# Shaping a minibinder for a Halobacteriales ArsR regulator

The target was an ArsR family transcriptional regulator from Halobacteriales, or possibly one domain of it. Its binding site was mostly helical, with a few loop residues, and combined aliphatic and aromatic side chains with both acidic and basic ones.

Target sequence: MADSEPGTEAWRKHASAFDRVQAVSQSLSTPRSASWIAAEASVSERTAREHLNRLVKMTVLLEFNNKGTKAYAADPIYQRFQVVRELLDEHDSDGLLDLKENLYAQIEAWQKEYEVNSPEGLREHATRIDNTERTTEIRRTAAEWDITEYRLDVVEDVIDNYVTYM

Starting binder, 63 residues: MTRKELYSEGVRKLKEAIDEGNTEKAIELLRYVKRIAIELPGINKNKFYFFVYRAYRILFRRR

Computed backbone of the complex, before any changes:
């Protein structure tokens, strides 16, 4: 009997160079060089630059030029499109309402735990802590809270305009 | 032309490019419209996001 691998893992090992570059670059909130992206995507720098330039031209990525050095990051407007599409693909209107409630509950849990009202307040709280490991953890939580508020904003837009998006 | 006028003209040209099936021109116009919109105060954000959503859906359907 021939031994068969799970299709998901084999498929990931054979993802095209373009797909790998796109996946790495679209995960970036902080701009990174073509060299950095090439290493992360396991492609040559020339291949990475070729695909990154195409993705910028396709209006999927933003390109930055800092003192002659090009860097790339996800285009926030394209990212929002992807989030809206995924929400609509994965949820009906009732599912979106459930997601909204879960996001609110998480935010309320952070507000209660840290006795602050916002991610900014949480970062300010972190400046008073004399422990680098604890401060790093709190700043990570503040970043997660930023993401959660972003998702909530998009979810509310989709709920409020559900028929229009459909 | 003002930024508001450039935005309105860009949206009009983008709709035309989509109607003509000129995908490459439409993608270029979408990039242009997005860049103007970021710098344009007073734009209705919900209308902008909906317009961009529909444009991406149409243009990237063949991908």
């Amino acid at each position: 009997m021939a031994d068969s691998e799970p299709g998901t893992e084999a498929w990931r090992k054979h993802a095209s160079a373009f797909d790998r570059v796109q996946a790495v670059s679209q995960s970036l909130s902080t701009p990174r060089s073509a060299s950095w992206i090439a290493a992360e995507a396991s492609v040559s720098e020339r291949t990475a630059r070729e695909h990154l330039n195409r993705l910028v031209k396709m209006t999927v990525l933003l390109e930055f030029n800092n003192k002659g050095t090009k860097a790339y990051a996800a285009d926030p407007i394209y990212q929002r499109f992807q989030v809206v599409r995924e929400l609509l693909d994965e949820h009906d209107s009732d599912g979106l309402l459930d997601l909204k409630e879960n996001l609110y509950a998480q935010i309320e849990a952070w507000q209660k735990e840290y006795e602050v009202n916002s991610p900014e307040g949480l970062r300010e709280h972190a400046t008073r802590i004399d422990n680098t490991e604890r401060t790093t953890e709190i700043r990570r939580t503040a970043a997660e809270w930023d993401i959660t508020e972003y998702r909530l904003d998009v979810v509310e837009d989709v709920i409020d305009n559900y028929v229009t998006y459909m | 032309m003002t930024r508001k006028e450039l935005y309105s003209e860009g949206v009009r040209k983008l709709k035309e490019a989509i109607d003509e099936g000129n995908t490459e021109k439409a993608i270029e116009l979408l990039r242009y419209v997005k860049r103007i919109a970021i710098e344009l105060p007073g734009i209705n954000k919900n209308k902008f996001y909906f317009f961009v959503y529909r444009a991406y859906r149409i243009l990237f359907r063949r991908r």

The structures and binding effects described here may be plausible, but all were predicted and none measured.

The binder met the site with helices 2 and 3. Each trial made one or more swaps in the best design so far, called the reference, and the swaps were carried forward only if the variant ranked higher.

## Helix 2 and the surface around target Thr59

Trial 1 made the swap I38M in helix 2, where the binder's Ile38 rested against target Ile77. The ranking was essentially unchanged. Methionine reached the same residue, suggesting that either hydrophobic side chain could cover it.

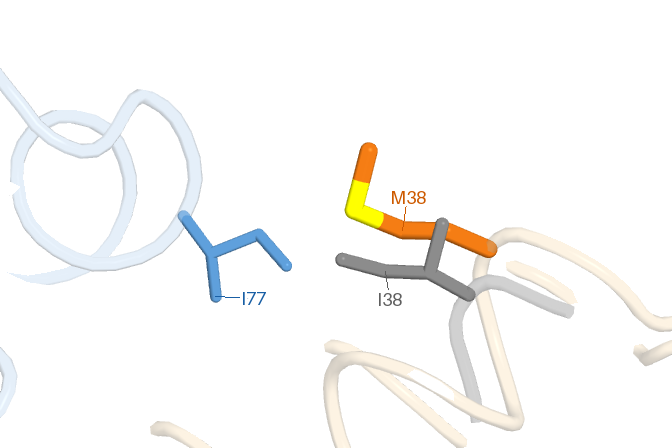
I38M beside target Ile77, with the old side chain in gray, the new one in orange and target residues in blue. Here and below, any dashes link polar atoms that lie close in one sampled model; the text counts only contacts that most of the models share.

In trial 2, I27F replaced a helix 2 isoleucine that touched target Met58. This variant ranked higher and became the reference. Phe27 still met Met58, while the hydrogen bond to the side chain of target Thr59 passed from binder Lys34 to binder Tyr56. An aromatic ring may have offered the methionine a broader surface.

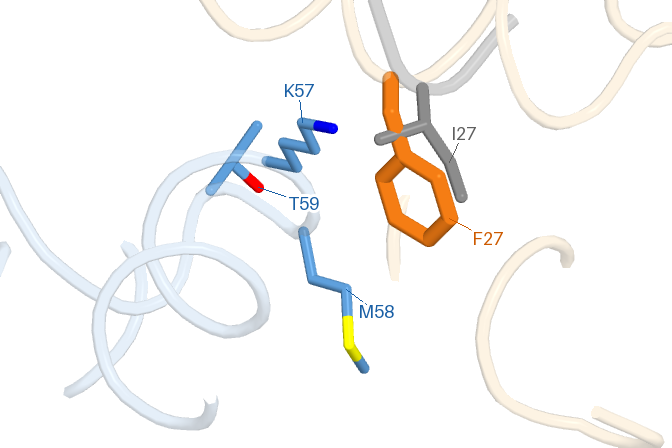
I27F with target Lys57, Met58 and Thr59.

Trial 3 tested Y56R in helix 3. The tyrosine hydrogen-bonded to both backbone and side chain of target Thr59 and lay against Ile77, Tyr78 and Phe81. The variant ranked far lower, and could not be placed reliably on the target. A flexible, charged side chain was probably a poor substitute for a ring among those hydrophobic neighbors.

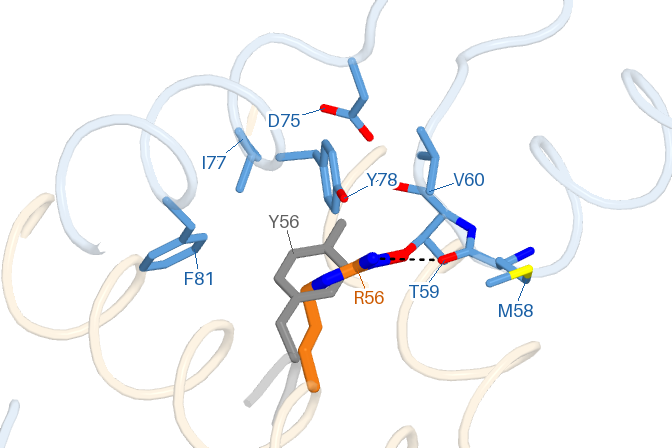
Y56R amid target Thr59, Ile77, Tyr78 and Phe81.

## Helix 3 near target Tyr165

Trial 4, R54Q, changed a helix 3 arginine that only grazed target Thr164. It ranked about level with the reference. Gln54 had no lasting contact, binder Tyr53 lost touch with target Arg85, and binder Arg62 came near that same positive residue. The arginine apparently contributed little at this stage.

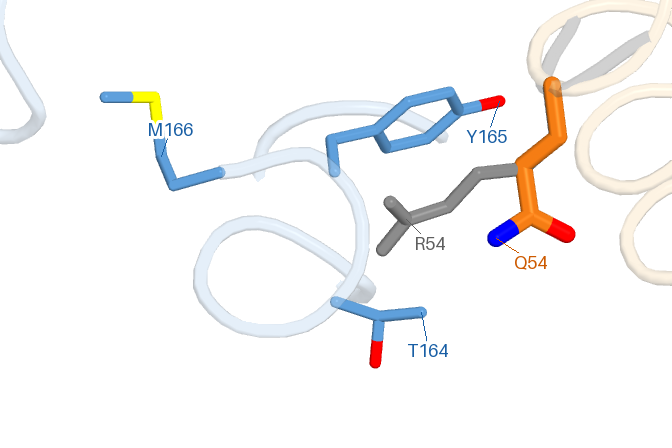
R54Q near target Thr164, Tyr165 and Met166.

The binder's Phe50, lying against target Thr164 and Tyr165, gained a hydroxyl through F50Y in trial 5. The swap was expected neither to help nor to hurt. Tyrosine kept both contacts, and its hydroxyl found no hydrogen-bond partner on the target.

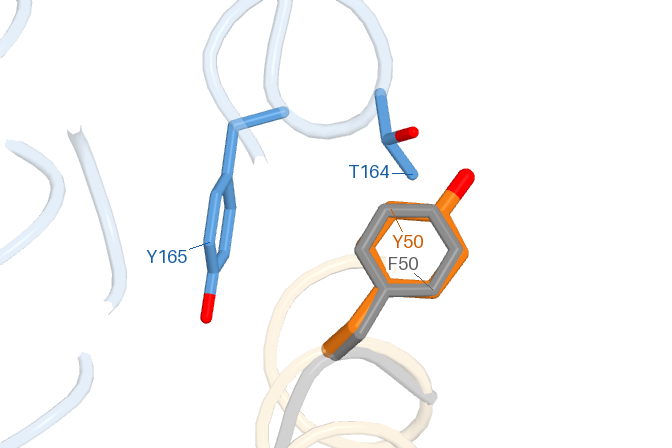
F50Y against target Thr164 and Tyr165.

Trial 6 introduced Y53I, where the binder's tyrosine spanned target Phe81, Val84, Arg85, Leu88 and Tyr165. The design ranked lower. Isoleucine picked up Arg80 but no longer reached Arg85 or Leu88, and new contacts from neighboring binder residues did not compensate. This broad patch seemed to need the reach of a large ring.

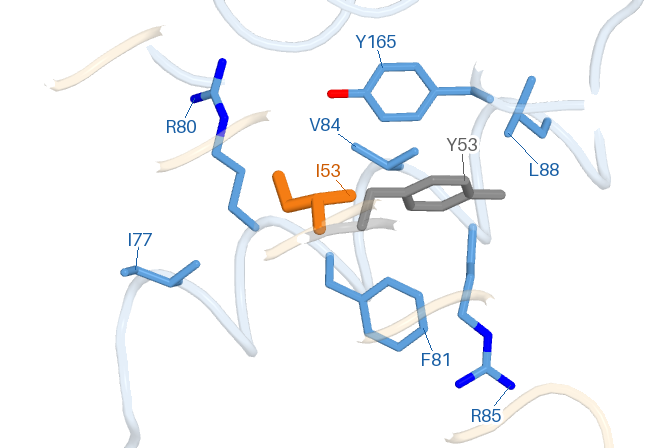
Y53I facing target Arg80, Phe81, Val84, Arg85, Leu88 and Tyr165.

## The target's Thr59 loop and acidic patch

Trial 7 used L30V to shorten a helix 2 leucine that touched target Thr59. The rank hardly moved. Valine kept the contact, and although binder Lys34 lost its hydrogen bond to the Thr59 backbone, that loss had no evident cost.

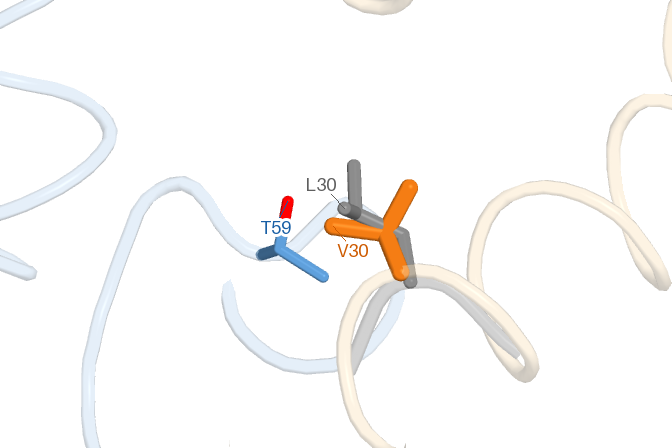
L30V next to target Thr59.

In trial 8, N46R replaced a helix 3 asparagine that just brushed target Asp157. The variant ranked higher, so Arg46 joined Phe27 in the reference. Arginine lay along Asp157 and formed a salt bridge with target Asp160. Its length and positive charge likely let it engage an acidic patch that asparagine could scarcely reach.

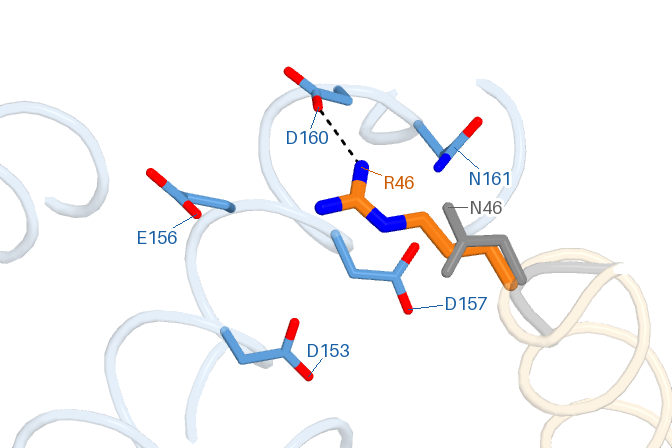
N46R with target Asp153, Glu156, Asp157 and Asp160.

Trial 9 tried Y56W on the binder tyrosine that hydrogen-bonded to target Thr59 and leaned on Tyr78 and Phe81. This swap was expected to hurt badly. Tryptophan retained the aromatic contacts and the bond to the Thr59 side chain, but lost the backbone bond. Elsewhere, binder Tyr53 left target Leu88, and binder Arg46 gained a salt bridge to Asp153 while nearing Arg80. The bulkier ring probably could not reproduce tyrosine's fit and hydroxyl placement.

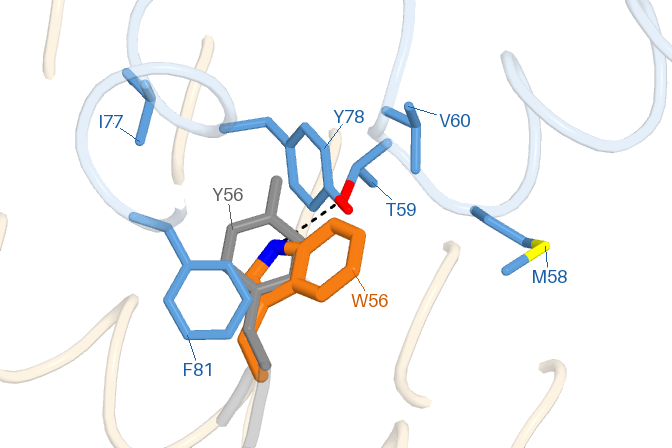
Y56W among target Thr59, Tyr78 and Phe81.

Trial 10 combined F27I/E28K/R46L. Binder Phe27 had touched target Met58, Glu28 had no regular partner, and Arg46 had engaged target Asp157 and Asp160. The combination ranked far lower and gave no dependable binding pose. Removing both earlier gains, including a salt bridge that leucine cannot form, was a likely cause, though the individual effects could not be separated.

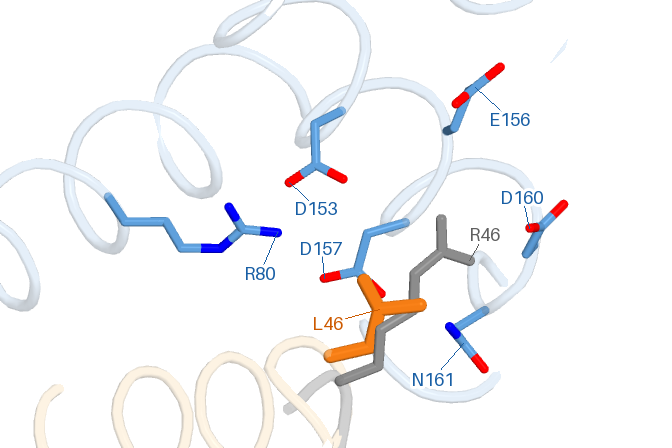
R46L overlaid on the reference pose, near target Asp157 and Asp160.

## The interface rim and the binder's outer surface

Trial 11 brought together R3K/R31K/F50I. In the binder, Arg3 of helix 1 made no stable contact, Arg31 of helix 2 touched target Thr59, and Phe50 met target Thr164 and Tyr165. The result ranked higher, and all three swaps were kept. The lysines behaved like the arginines they replaced, Ile50 added target Asn161 to the position's contacts, and binder Arg54 gained a hydrogen bond to the Thr164 backbone. A closer fit in that area was a possible explanation, but no swap was tested alone.

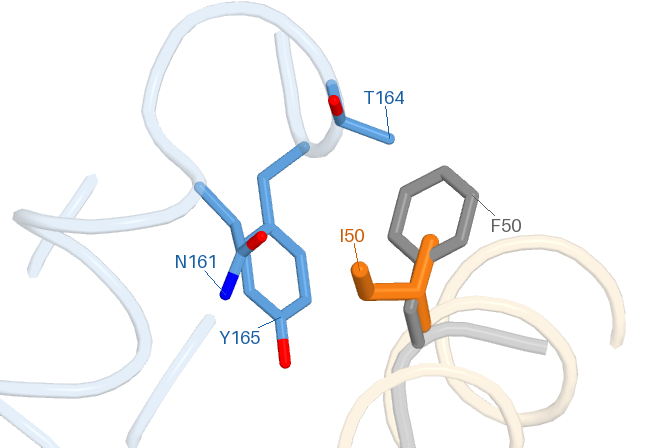
F50I with target Asn161, Thr164 and Tyr165.

Trial 12, R61S, altered a binder loop arginine with no persistent target contact. It made no real difference to the ranking. Serine also found no partner, consistent with a position outside the interface.

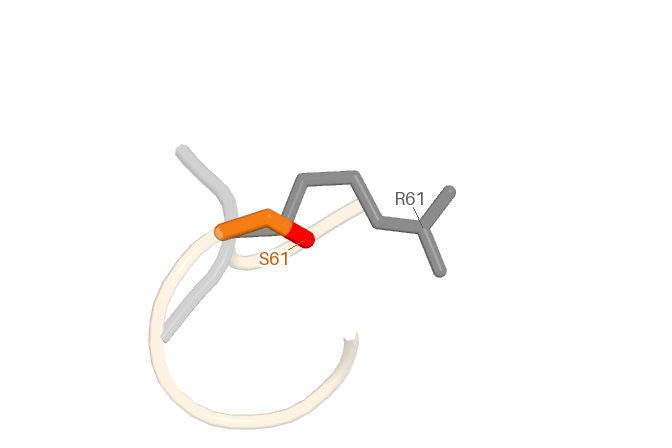
R61S, with no target residue close enough to draw.

In trial 13, F48E put an acid in place of a helix 3 phenylalanine that sat against target Ile77. The variant ranked lower. Glutamate only skimmed Ile77, and binder Ile38 lost its contact there, although Tyr56 gained one. A carboxylate was presumably ill suited to covering this nonpolar side chain.

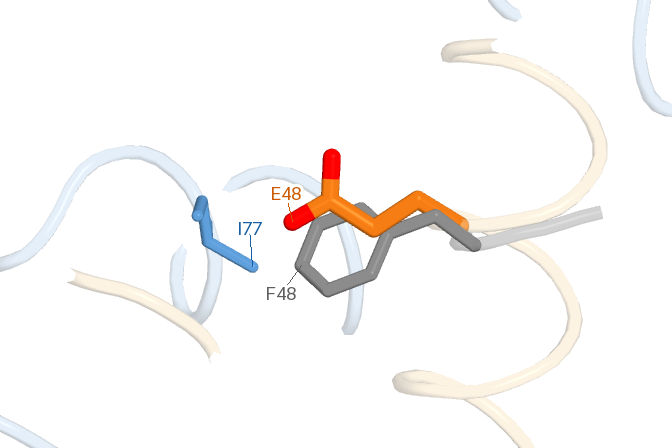
F48E beside target Ile77.

## Around target Asp75 and Ile77

Trial 14 applied K34E/Y49F/Y56F. The binder's Lys34, in helix 2, formed a salt bridge with target Asp75, bonded to the Thr59 backbone and touched Ile77. Binder Tyr49 met target Arg80, and Tyr56 held target Thr59, Tyr78 and Phe81. Together the swaps ranked far lower, and no trustworthy pose emerged. Placing an acid opposite Asp75 and deleting the Tyr56 hydroxyl were both plausible causes, but neither was isolated.

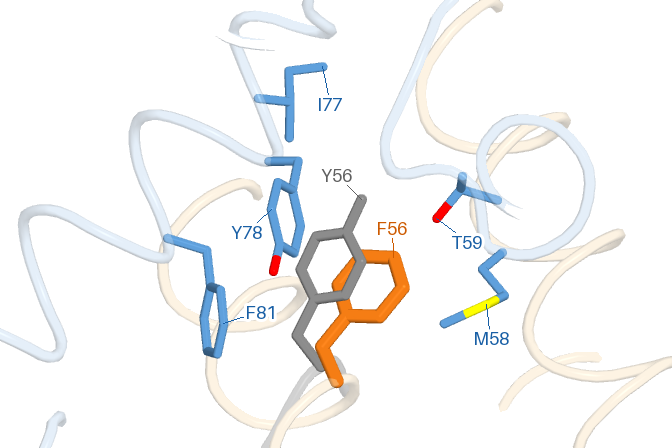
Y56F overlaid on the reference pose, with target Thr59, Tyr78 and Phe81.

Trial 15 made F27L/K34F/F60Y. Binder Phe27 had contacted target Met58, Lys34 had linked target Thr59, Asp75 and Ile77, and Phe60 in helix 3 had covered target Met58 and Tyr78. This set was expected to hurt severely. The binder shifted, leaving Leu27 on Thr59, Phe34 on Pro76 and Ile77, and Tyr60 in only faint contact with Met58 and Thr59. Losing the lysine's polar interactions may have let it slide, though the other swaps could have contributed.

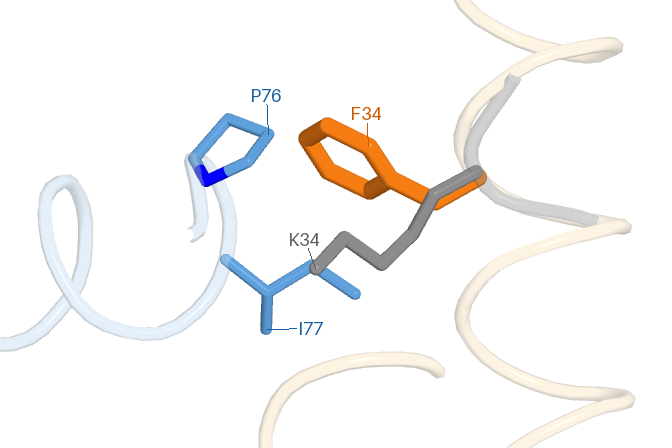
K34F near target Pro76 and Ile77, with the old binder overlaid on the new pose.

## Helix 1 and the charged contacts

Trial 16 placed S8E in helix 1, at a serine with no sustained target contact. The design ranked much like the reference. Glutamate made no contact either, so its charge was probably too remote to matter.

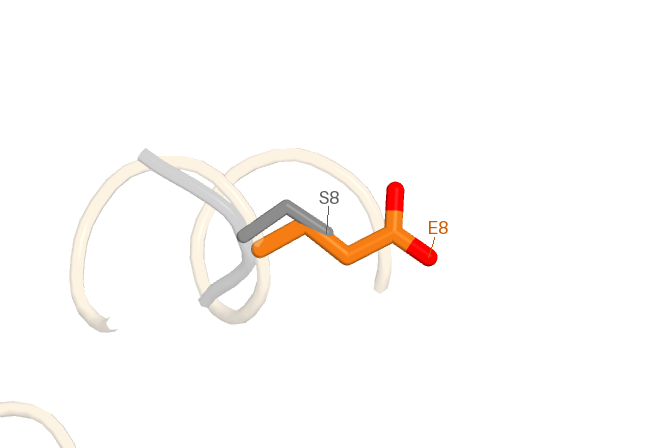
S8E, with no target residue near enough to show.

Trial 17 tested K34F alone, replacing the binder lysine that contacted target Thr59, Asp75 and Ile77. It ranked far lower, with no reliable placement of the binder. Phenylalanine can supply packing but neither a salt bridge nor a side-chain hydrogen bond. Since the backbone bond had been lost harmlessly in trial 7, the missing charge or the ring's bulk was the likelier problem.

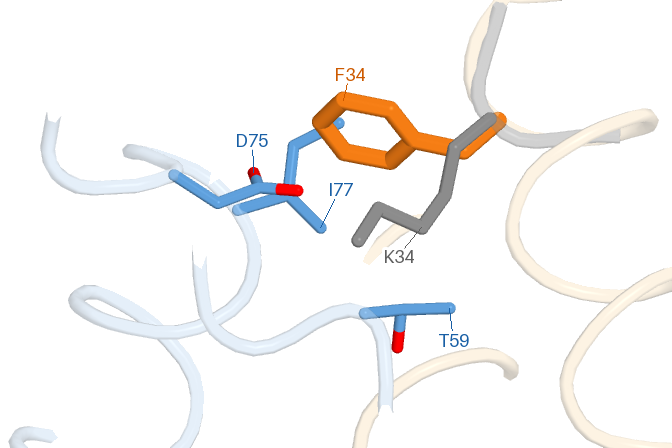
K34F overlaid on the reference pose, with target Thr59, Asp75 and Ile77.

Trial 18 combined F27L/R46Q/I50D. Binder Phe27 touched target Met58, Arg46 paired with target Asp157 and Asp160 while lying near Arg80, and Ile50 covered target Asn161, Thr164 and Tyr165. The variant ranked far below the reference. Leu27 kept Met58, but Gln46 offered only a hydrogen bond to Asp157, and Asp50 hardly reached the target. Binder Arg54 lost its bond to Thr164, while Tyr53 traded Arg85 and Leu88 for a bond to the Tyr165 backbone. Lost packing and a more negative surface facing the acidic patch probably acted together.

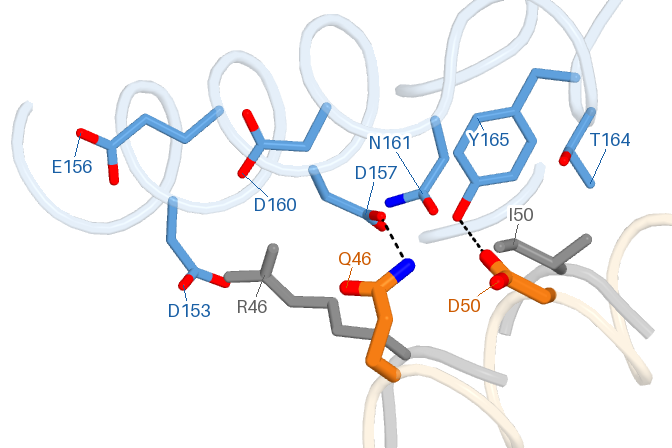
R46Q/I50D with target Asp157, Asp160, Asn161, Thr164 and Tyr165.

## The whole interface

The best design came from trial 11. It carried R3K/I27F/R31K/N46R/F50I, ranked far higher than the start and had a confidently predicted interface.

Final sequence: MTKKELYSEGVRKLKEAIDEGNTEKAFELLKYVKRIAIELPGINKRKFYIFVYRAYRILFRRR

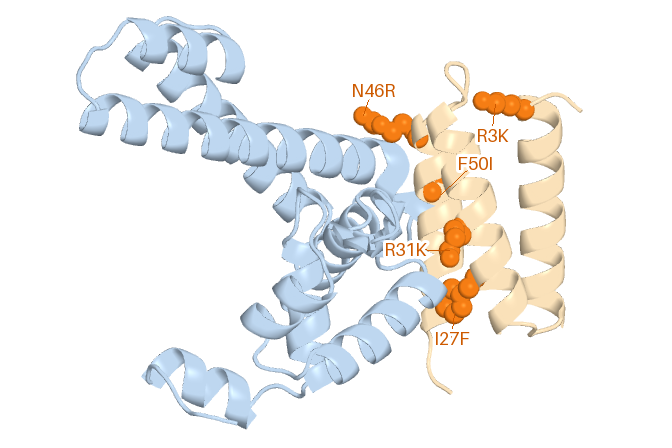
The final complex, with the target in pale blue, the binder in pale orange and side chains that differ from the start as orange spheres.

The predictions favored a binder anchored by Lys34, paired with target Asp75, and by Tyr56, which combined aromatic packing with hydrogen bonds to target Thr59. Around these, they preferred aromatic rings on the binder: Phe27 on target Met58, Phe48 on target Ile77, and Tyr53 across the patch around target Phe81 and Leu88. A long, positive side chain at binder position 46 suited target Asp157 and Asp160, and position 50 accommodated isoleucine or an aromatic ring.

The swaps tried at binder positions 8, 30, 38, 54 and 61 made little difference. The predictions argued against arginine or tryptophan at 56, phenylalanine at 34, isoleucine at 53 and an acid at 48. On the weaker evidence of combined swaps, they also discouraged acids at 34 and 50 and removal of the charge at 46.